Client: The target is a DUF1573 domain-containing protein from Rikenellaceae: MIRATLRLFILLGLLAFGTHSTQAEPPKGADIELSTSVIDLGEISQDDGKQMVRLTYTNTGDIPLVVTEVRTSCSCMSVEYERGKVLPNERSTINITLNPAKAPKGQYIRVMQIYSTATSGVKRVTVKAQIE

The starting design is an 88-residue minibinder: GYEIEFELSGENENGRELLLRVRVDGAEPTLRELRESMDIAMNYMAVAQRLPELSLEEIVRQLNPDQEDYELSVEEEDGREYLVIRRR

The two are predicted to dock like this:
Amino acid sequence: MIRATLRLFILLGLLAFGTHSTQAEPPKGADIELSTSVIDLGEISQDDGKQMVRLTYTNTGDIPLVVTEVRTSCSCMSVEYERGKVLPNERSTINITLNPAKAPKGQYIRVMQIYSTATSGVKRVTVKAQIE
Amino acid sequence: GYEIEFELSGENENGRELLLRVRVDGAEPTLRELRESMDIAMNYMAVAQRLPELSLEEIVRQLNPDQEDYELSVEEEDGREYLVIRRR
Repeated sequence: MIRATLRLFILLGLLAFGTHSTQAEPPKGADIELSTSVIDLGEISQDDGKQMVRLTYTNTGDIPLVVTEVRTSCSCMSVEYERGKVLPNERSTINITLNPAKAPKGQYIRVMQIYSTATSGVKRVTVKAQIE
Repeated sequence: GYEIEFELSGENENGRELLLRVRVDGAEPTLRELRESMDIAMNYMAVAQRLPELSLEEIVRQLNPDQEDYELSVEEEDGREYLVIRRR
């Protein structure tokens, strides 16, 4: 009956706690936790010059993590990040530079994709601004 | 030829269910094109999860101009909205 109860919880929403010892300490692999999934630059002018933002992340897994690629969909953004290993429980940064002179005026929303060796897969960060 | 349709579901930050219907428009998409279309749909979902006030059309308008190989549009069929992904 525990399996039937677990399936019902999955259909109706997320189980808050495991139904049993599923939280025994299995190997986690590498994993990545971002400080935020939304970067809100607020109102900026096309004439304000480059905007620089630091996104912090942590390897929450139990083996070294490698960020393999950070993709932006726009030439108006560039990124700099650690190319080597980030050890378990260590932090690093992805440094984002937005050039508002290359961004269209008005509402600005783009997605940054963070590829890594994390078992949770690609992390996506929404970057938003209002460009004047 | 054939068209591919799929759905993605999730929750936004307010705890409300999100449902995205996707149509990959065009003749016989390759596995690469399907993978790329899924990546596009996942970008949409990431925005919609964090910015629940935005409509499908608003998000598509933001994401479409930067797509190199695909054109994104919104179509309505039988009262349902679709993200339509078509090779440029």

Where do they meet?

Consultant: Mostly along the target's strands. The binder's first helix lies against target Val111, Gln113 and Arg124, its second reaches Gln107 and Arg110, and both touch Ile109. The structures are modeled, so every binding effect is a prediction, not a measurement.

Client: The first round is V47I/L54M. Binder Val47, in the first helix, and Leu54, in a loop, both rest on target Ile109. Does binding get worse or better?

Consultant: Much worse, most likely. The variant has no reliable placement on the target. The fit around Ile109 may be sensitive to side-chain shape, though either mutation could be responsible.

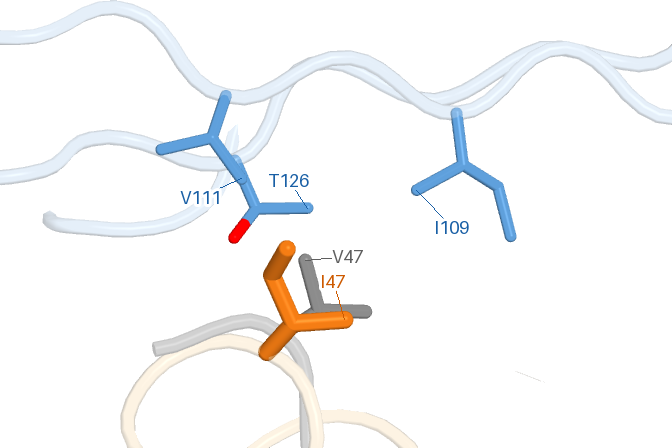
V47I near target Ile109, Val111 and Thr126, with the old side chain gray, the new one orange and target residues blue. Here and below, any dashes link polar atoms that lie close in one sampled model; the text goes by what most predictions agree on, which may be fewer bonds.

Client: In the binder's second helix, Leu63 only grazes target Ile109, Arg110 and Val111. True or false: L63Y and the parent, our best design so far, bind about equally?

Consultant: False; predicted binding is far worse, again without a trustworthy pose. Perhaps the bulky, polar-tipped ring cannot fit where leucine sits.

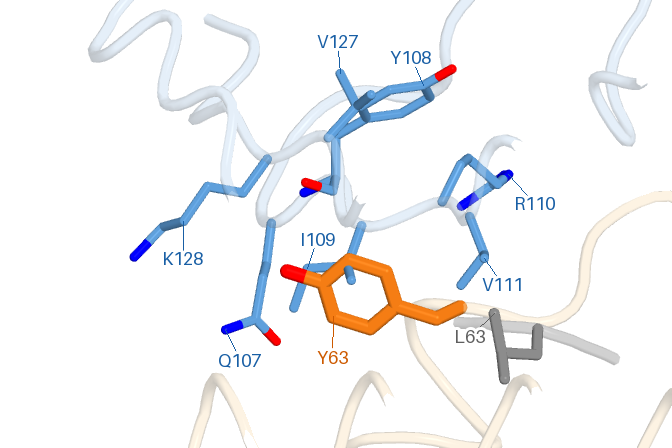
L63Y laid onto the earlier design's pose, near target Ile109, Arg110 and Val111.

Client: Binder Gln62, next door, lies against target Gln107, Tyr108 and Ile109. It hydrogen-bonds to the backbones of Gln107 and Ile109, and through its own backbone to Arg110. Is Q62N expected to increase affinity?

Consultant: Yes, an increase is expected, and this becomes the parent. Asn62 keeps the Ile109 and Arg110 interactions, leaves Tyr108, and bonds to Gln107 itself instead of its backbone. Elsewhere, binder Arg50 settles against target Ser37, while binder Asp66 leaves target Cys74. The shorter amide probably suits the spacing to this strand.

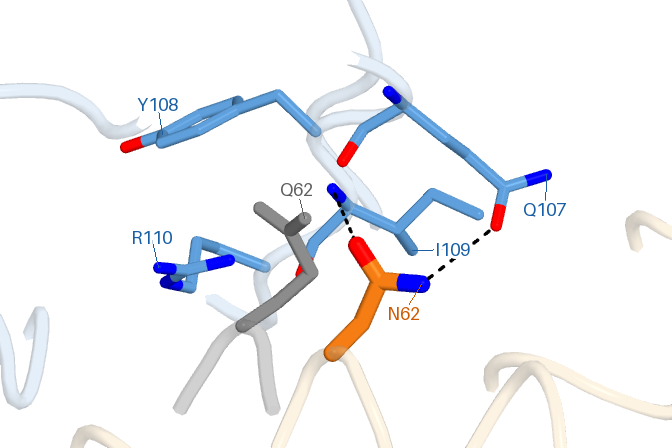
Q62N beside target Gln107, Tyr108, Ile109 and Arg110.

Client: In the first helix, binder Met42 leans on target Arg124, while binder Asn43 hydrogen-bonds to it and touches target Val111. Does M42E/N43D hurt binding?

Consultant: Yes, it is predicted to hurt. Both acids form salt bridges with Arg124, and Asp43 bonds to target Gln113. However, binder Asn62 loses its bond to the target Ile109 backbone, and binder Asp66 its packing against target Ser73 and Arg110. Gains on one helix may cost the other its seating.

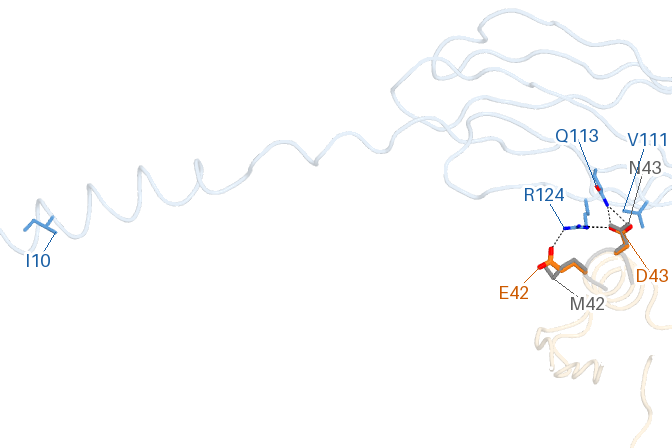
M42E/N43D among target Ile10, Val111, Gln113 and Arg124.

Client: M42Q/N62F replaces that same methionine on target Arg124, plus the asparagine bonded to target Gln107, Ile109 and Arg110. Could it weaken the interaction?

Consultant: Yes, it likely weakens it greatly. Gln42 stays on Arg124 and adds a hydrogen bond. Phe62 touches Gln107 and Ile109, but the position's hydrogen bonds are gone. That loss is the likelier cause, although the mutations aren't separated.

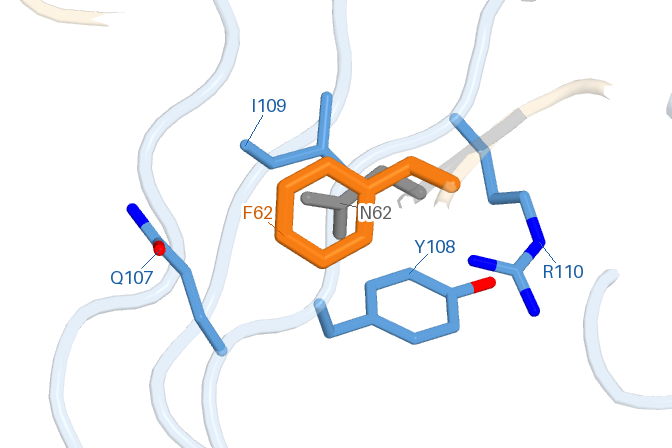
N62F beside target Gln107, Tyr108, Ile109 and Arg110.

Client: Ser9, in the binder's first strand, pairs backbone to backbone with target Ile10. Does S9A bind more tightly than the parent?

Consultant: No, predicted binding is essentially unchanged, so the parent stays. Ala9 has no lasting target contact, suggesting that this pairing contributes little here.

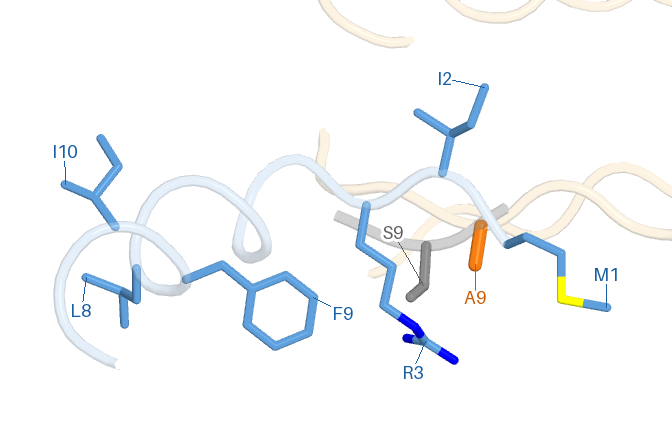
S9A with target residues including Leu8, Phe9 and Ile10.

Client: On that strand, binder Glu7 forms a salt bridge with target Arg7 and a backbone bond with target Leu8. Is binding worse or better with E7V?

Consultant: Most likely neither, and it isn't kept. Valine loses both contacts, and binder Arg50 stops packing against target Ser37. The salt bridge may be worth little because water competes for both charges.

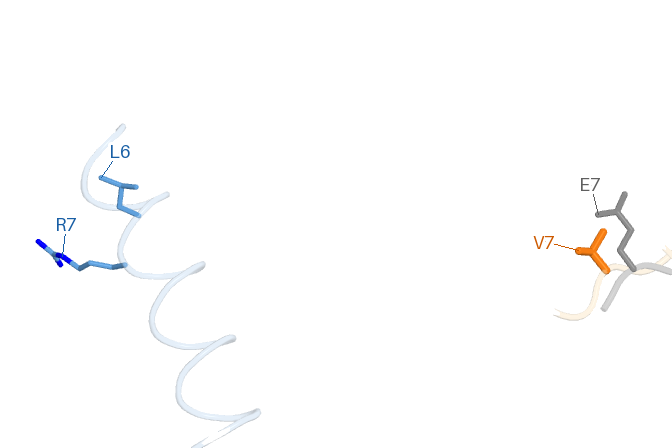
E7V near target Leu6 and Arg7.

Client: Binder Phe6 just brushes target Leu6, and binder Leu18, in the second strand, has no stable target contact. F6W/L18W binds about as well as the parent: true or false?

Consultant: False; it is predicted to bind worse. Neither tryptophan holds on to the target, so the contacts don't explain this. The large rings might disturb the binder's own packing.

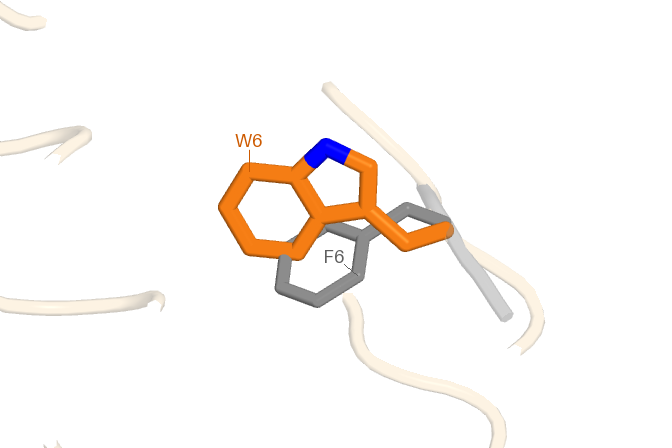
F6W, with the old binder laid onto the new pose and no target residue close enough to draw.

Client: Binder Glu3, in the first strand, skims target Ile2, Arg3 and Ala4. Binder Pro65, in the second helix, makes no lasting contact. Should E3I/P65E increase affinity?

Consultant: Yes, an increase is expected, and both mutations join the parent. Ile3 rests on target Met1 and pairs with the Ala4 backbone, while Glu65 forms a salt bridge with target Arg110. Binder Glu58 and Arg61 gain hydrogen bonds to target Gln107, though binder Arg50 loses its packing against target Ser37. Isoleucine favors strands, and replacing proline can steady a helix, so either mutation could contribute.

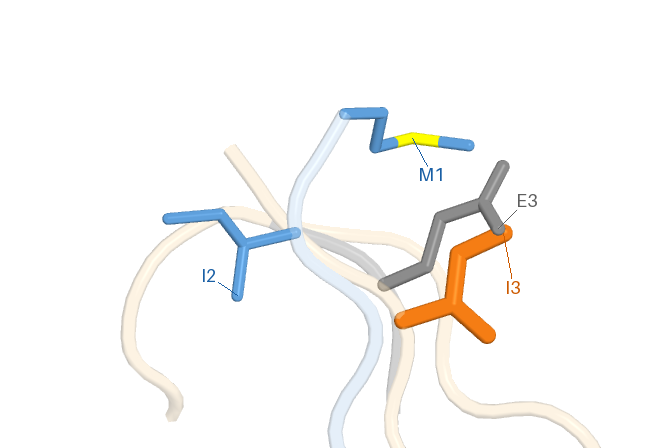
E3I near target Met1 and Ile2.

Client: Binder Glu53, in a loop, hardly reaches target Lys128. Does E53D hurt binding?

Consultant: No, modeled binding is essentially unchanged, and the parent stays. The shorter acid makes no steady contact, but there was probably little to lose.

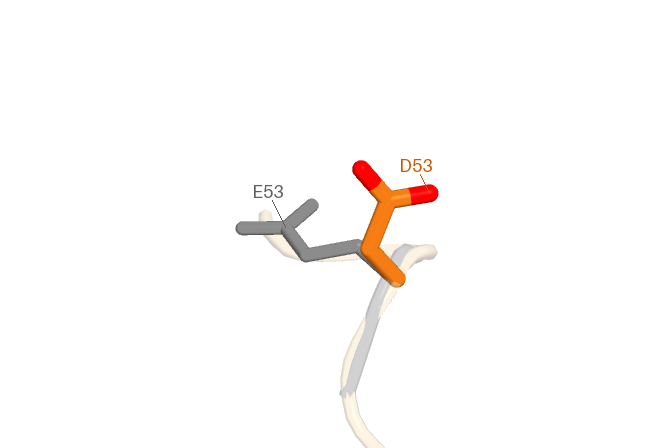
E53D, with the old binder laid onto the new pose and no target residue near enough to show.

Client: Gly1, at the binder's tip, lightly touches target Met1 and Ile2. Could G1R weaken the interaction?

Consultant: Unlikely; it should stay similar, and glycine is retained. Arginine merely brushes those residues and target Arg3. Farther off, binder Asp66 trades a hydrogen bond to target Ser73 for contact with Cys74. The tip seems too loosely engaged to matter much.

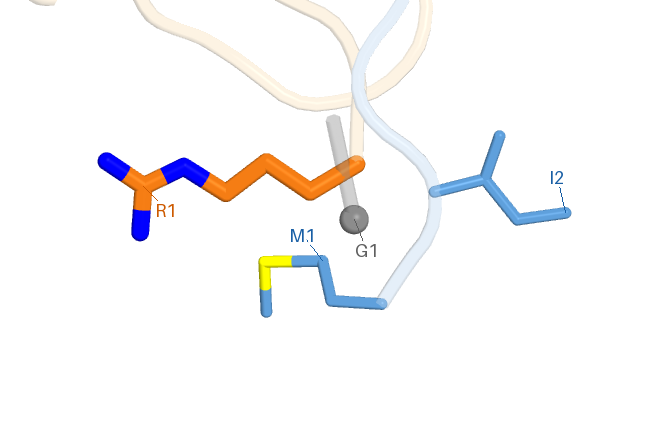
G1R beside target Met1 and Ile2.

Client: In the present parent, binder Leu63 only grazes target Val111. Does L63V bind more tightly?

Consultant: No; predicted binding is far weaker. Val63 does meet target Ile109, but binder Met45 loses target Leu12, and binder Glu58 loses its bond to target Gln107. Valine is smaller and branches near the backbone, which helices disfavor, so it may shift how the helices sit.

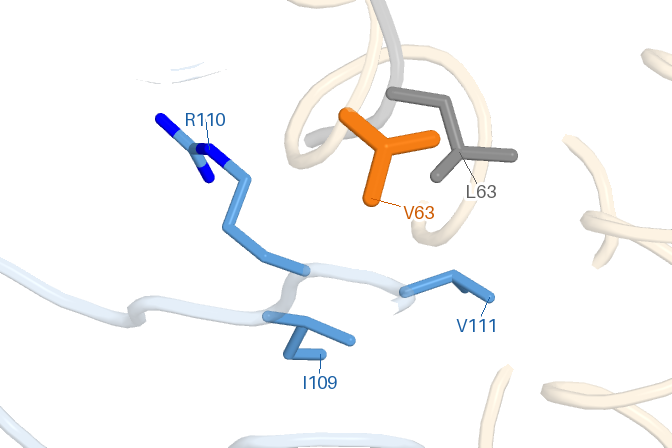
L63V near target Ile109, Arg110 and Val111.

Client: In the first strand, binder Glu5 forms a salt bridge with target Arg3, touches Thr5 and pairs with the Leu6 backbone. Binder Leu8 lies on target Ile10. Does E5K/L8A make binding worse or better?

Consultant: Worse, most likely. Lys5 keeps the packing and backbone bond but loses the salt bridge, and Ala8 scarcely reaches Ile10. Binder Arg61 also lets go of target Gln107. The reversed charge, the lost hydrophobic surface or both could be responsible.

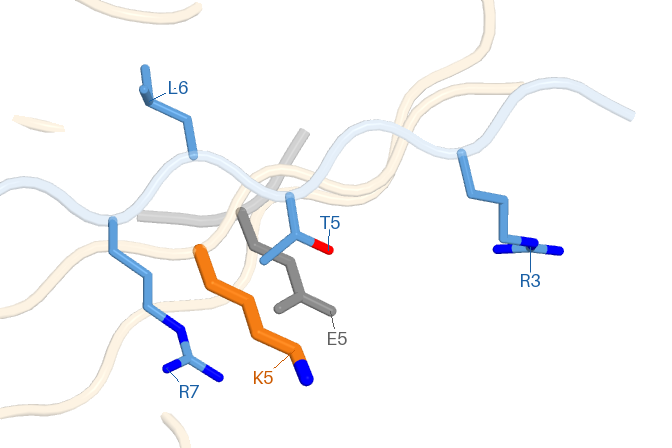
E5K among target Arg3, Thr5, Leu6 and Arg7.

Client: Binder Ala46, in the first helix, sits against target Arg124, and binder Glu77, in the third strand, skims target Arg3. True or false: A46V/E77P and the parent bind about equally?

Consultant: False; the variant is expected to bind worse. Val46 adds contact with target Val111, while Pro77 makes no steady contact. Binder Arg50 shifts its bonding to the backbones of target Ser37 and Arg124, and binder Glu5 slips off target Thr5. Valine may crowd the interface, or proline may disrupt its strand.

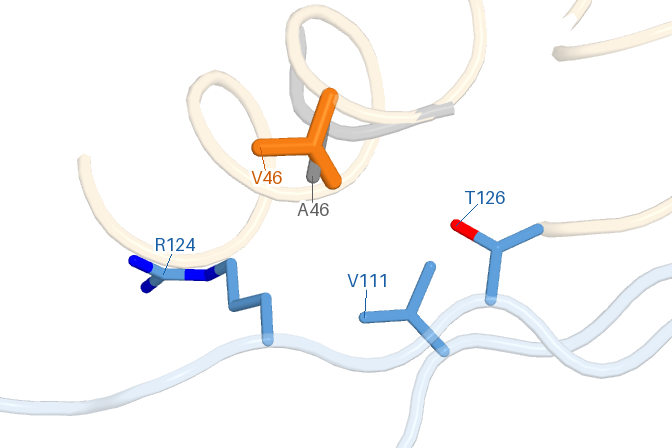
A46V near target Val111, Arg124 and Thr126.

Client: Back to binder Leu63 and its faint touch on target Val111. Is L63I expected to raise affinity?

Consultant: No; a decrease is expected. Ile63 has no stable contact, and the binder's first strand loses contacts with target Thr5 and Ile10. Considering tyrosine and valine too, I infer that leucine's particular shape supports the binder's structure, which its sparse target contacts wouldn't reveal.

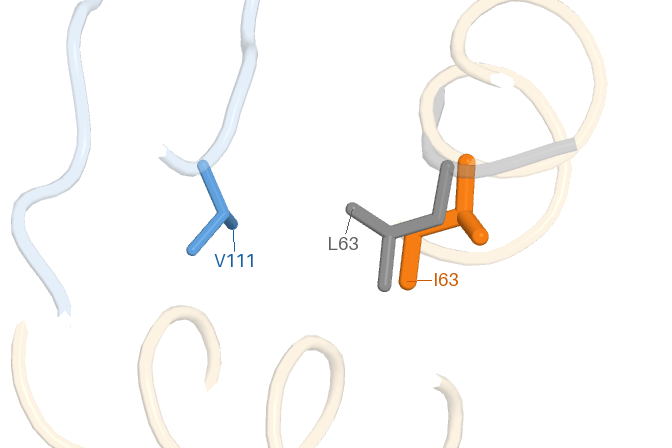
L63I near target Val111.

Client: Binder Arg50, in the first helix, hydrogen-bonds to target Ser37 and lies against Val38. Does R50E hurt binding?

Consultant: Yes, the prediction is that it does. Glu50 keeps both interactions, so the local contacts don't explain it. Binder Leu51 gains target Ile109 while binder Glu58 loses target Gln107, possibly reflecting a shift after the charge reversal.

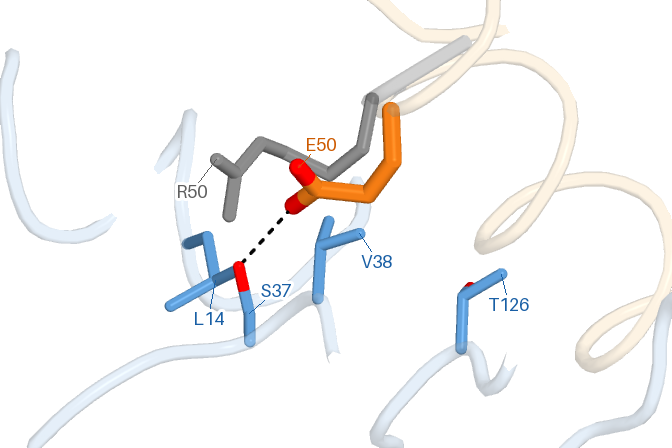
R50E among target Leu14, Ser37, Val38 and Thr126.

Client: Which design comes out best overall?

Consultant: The one carrying E3I/Q62N/P65E, predicted to bind far better than the start, with a confidently modeled interface: GYIIEFELSGENENGRELLLRVRVDGAEPTLRELRESMDIAMNYMAVAQRLPELSLEEIVRNLNEDQEDYELSVEEEDGREYLVIRRR

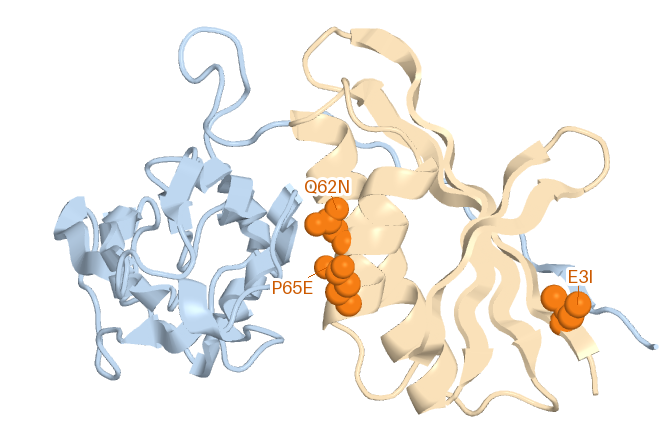
The final complex, with the target pale blue, the binder pale orange and the side chains changed by E3I/Q62N/P65E as orange spheres.

Client: What does this target want from a binder?

Consultant: The predictions favor a polar second helix facing target Gln107 through Arg110. On the binder, that means a short amide at 62, acids at 65 and 66 for the arginine, and hydrogen-bonding side chains at 58 and 61 for the glutamine.

They also favor a first strand paired with the target's N-terminal stretch, with hydrophobic residues at binder positions 3 and 8 and an acid at 5. Binder Val47 and Leu54 cover target Ile109, while binder Asp39, Met42, Asn43 and Ala46 surround target Arg124. Much of this rests on contacts or paired mutations, so individual contributions are uncertain.

Keep binder Leu63 and Arg50. The paired mutations also caution against an aromatic at 62, acids at both 42 and 43, tryptophans at 6 and 18, and valine at 46 with proline at 77. Binder positions 1, 7, 9 and 53 tolerate the substitutions tried, without predicted benefit.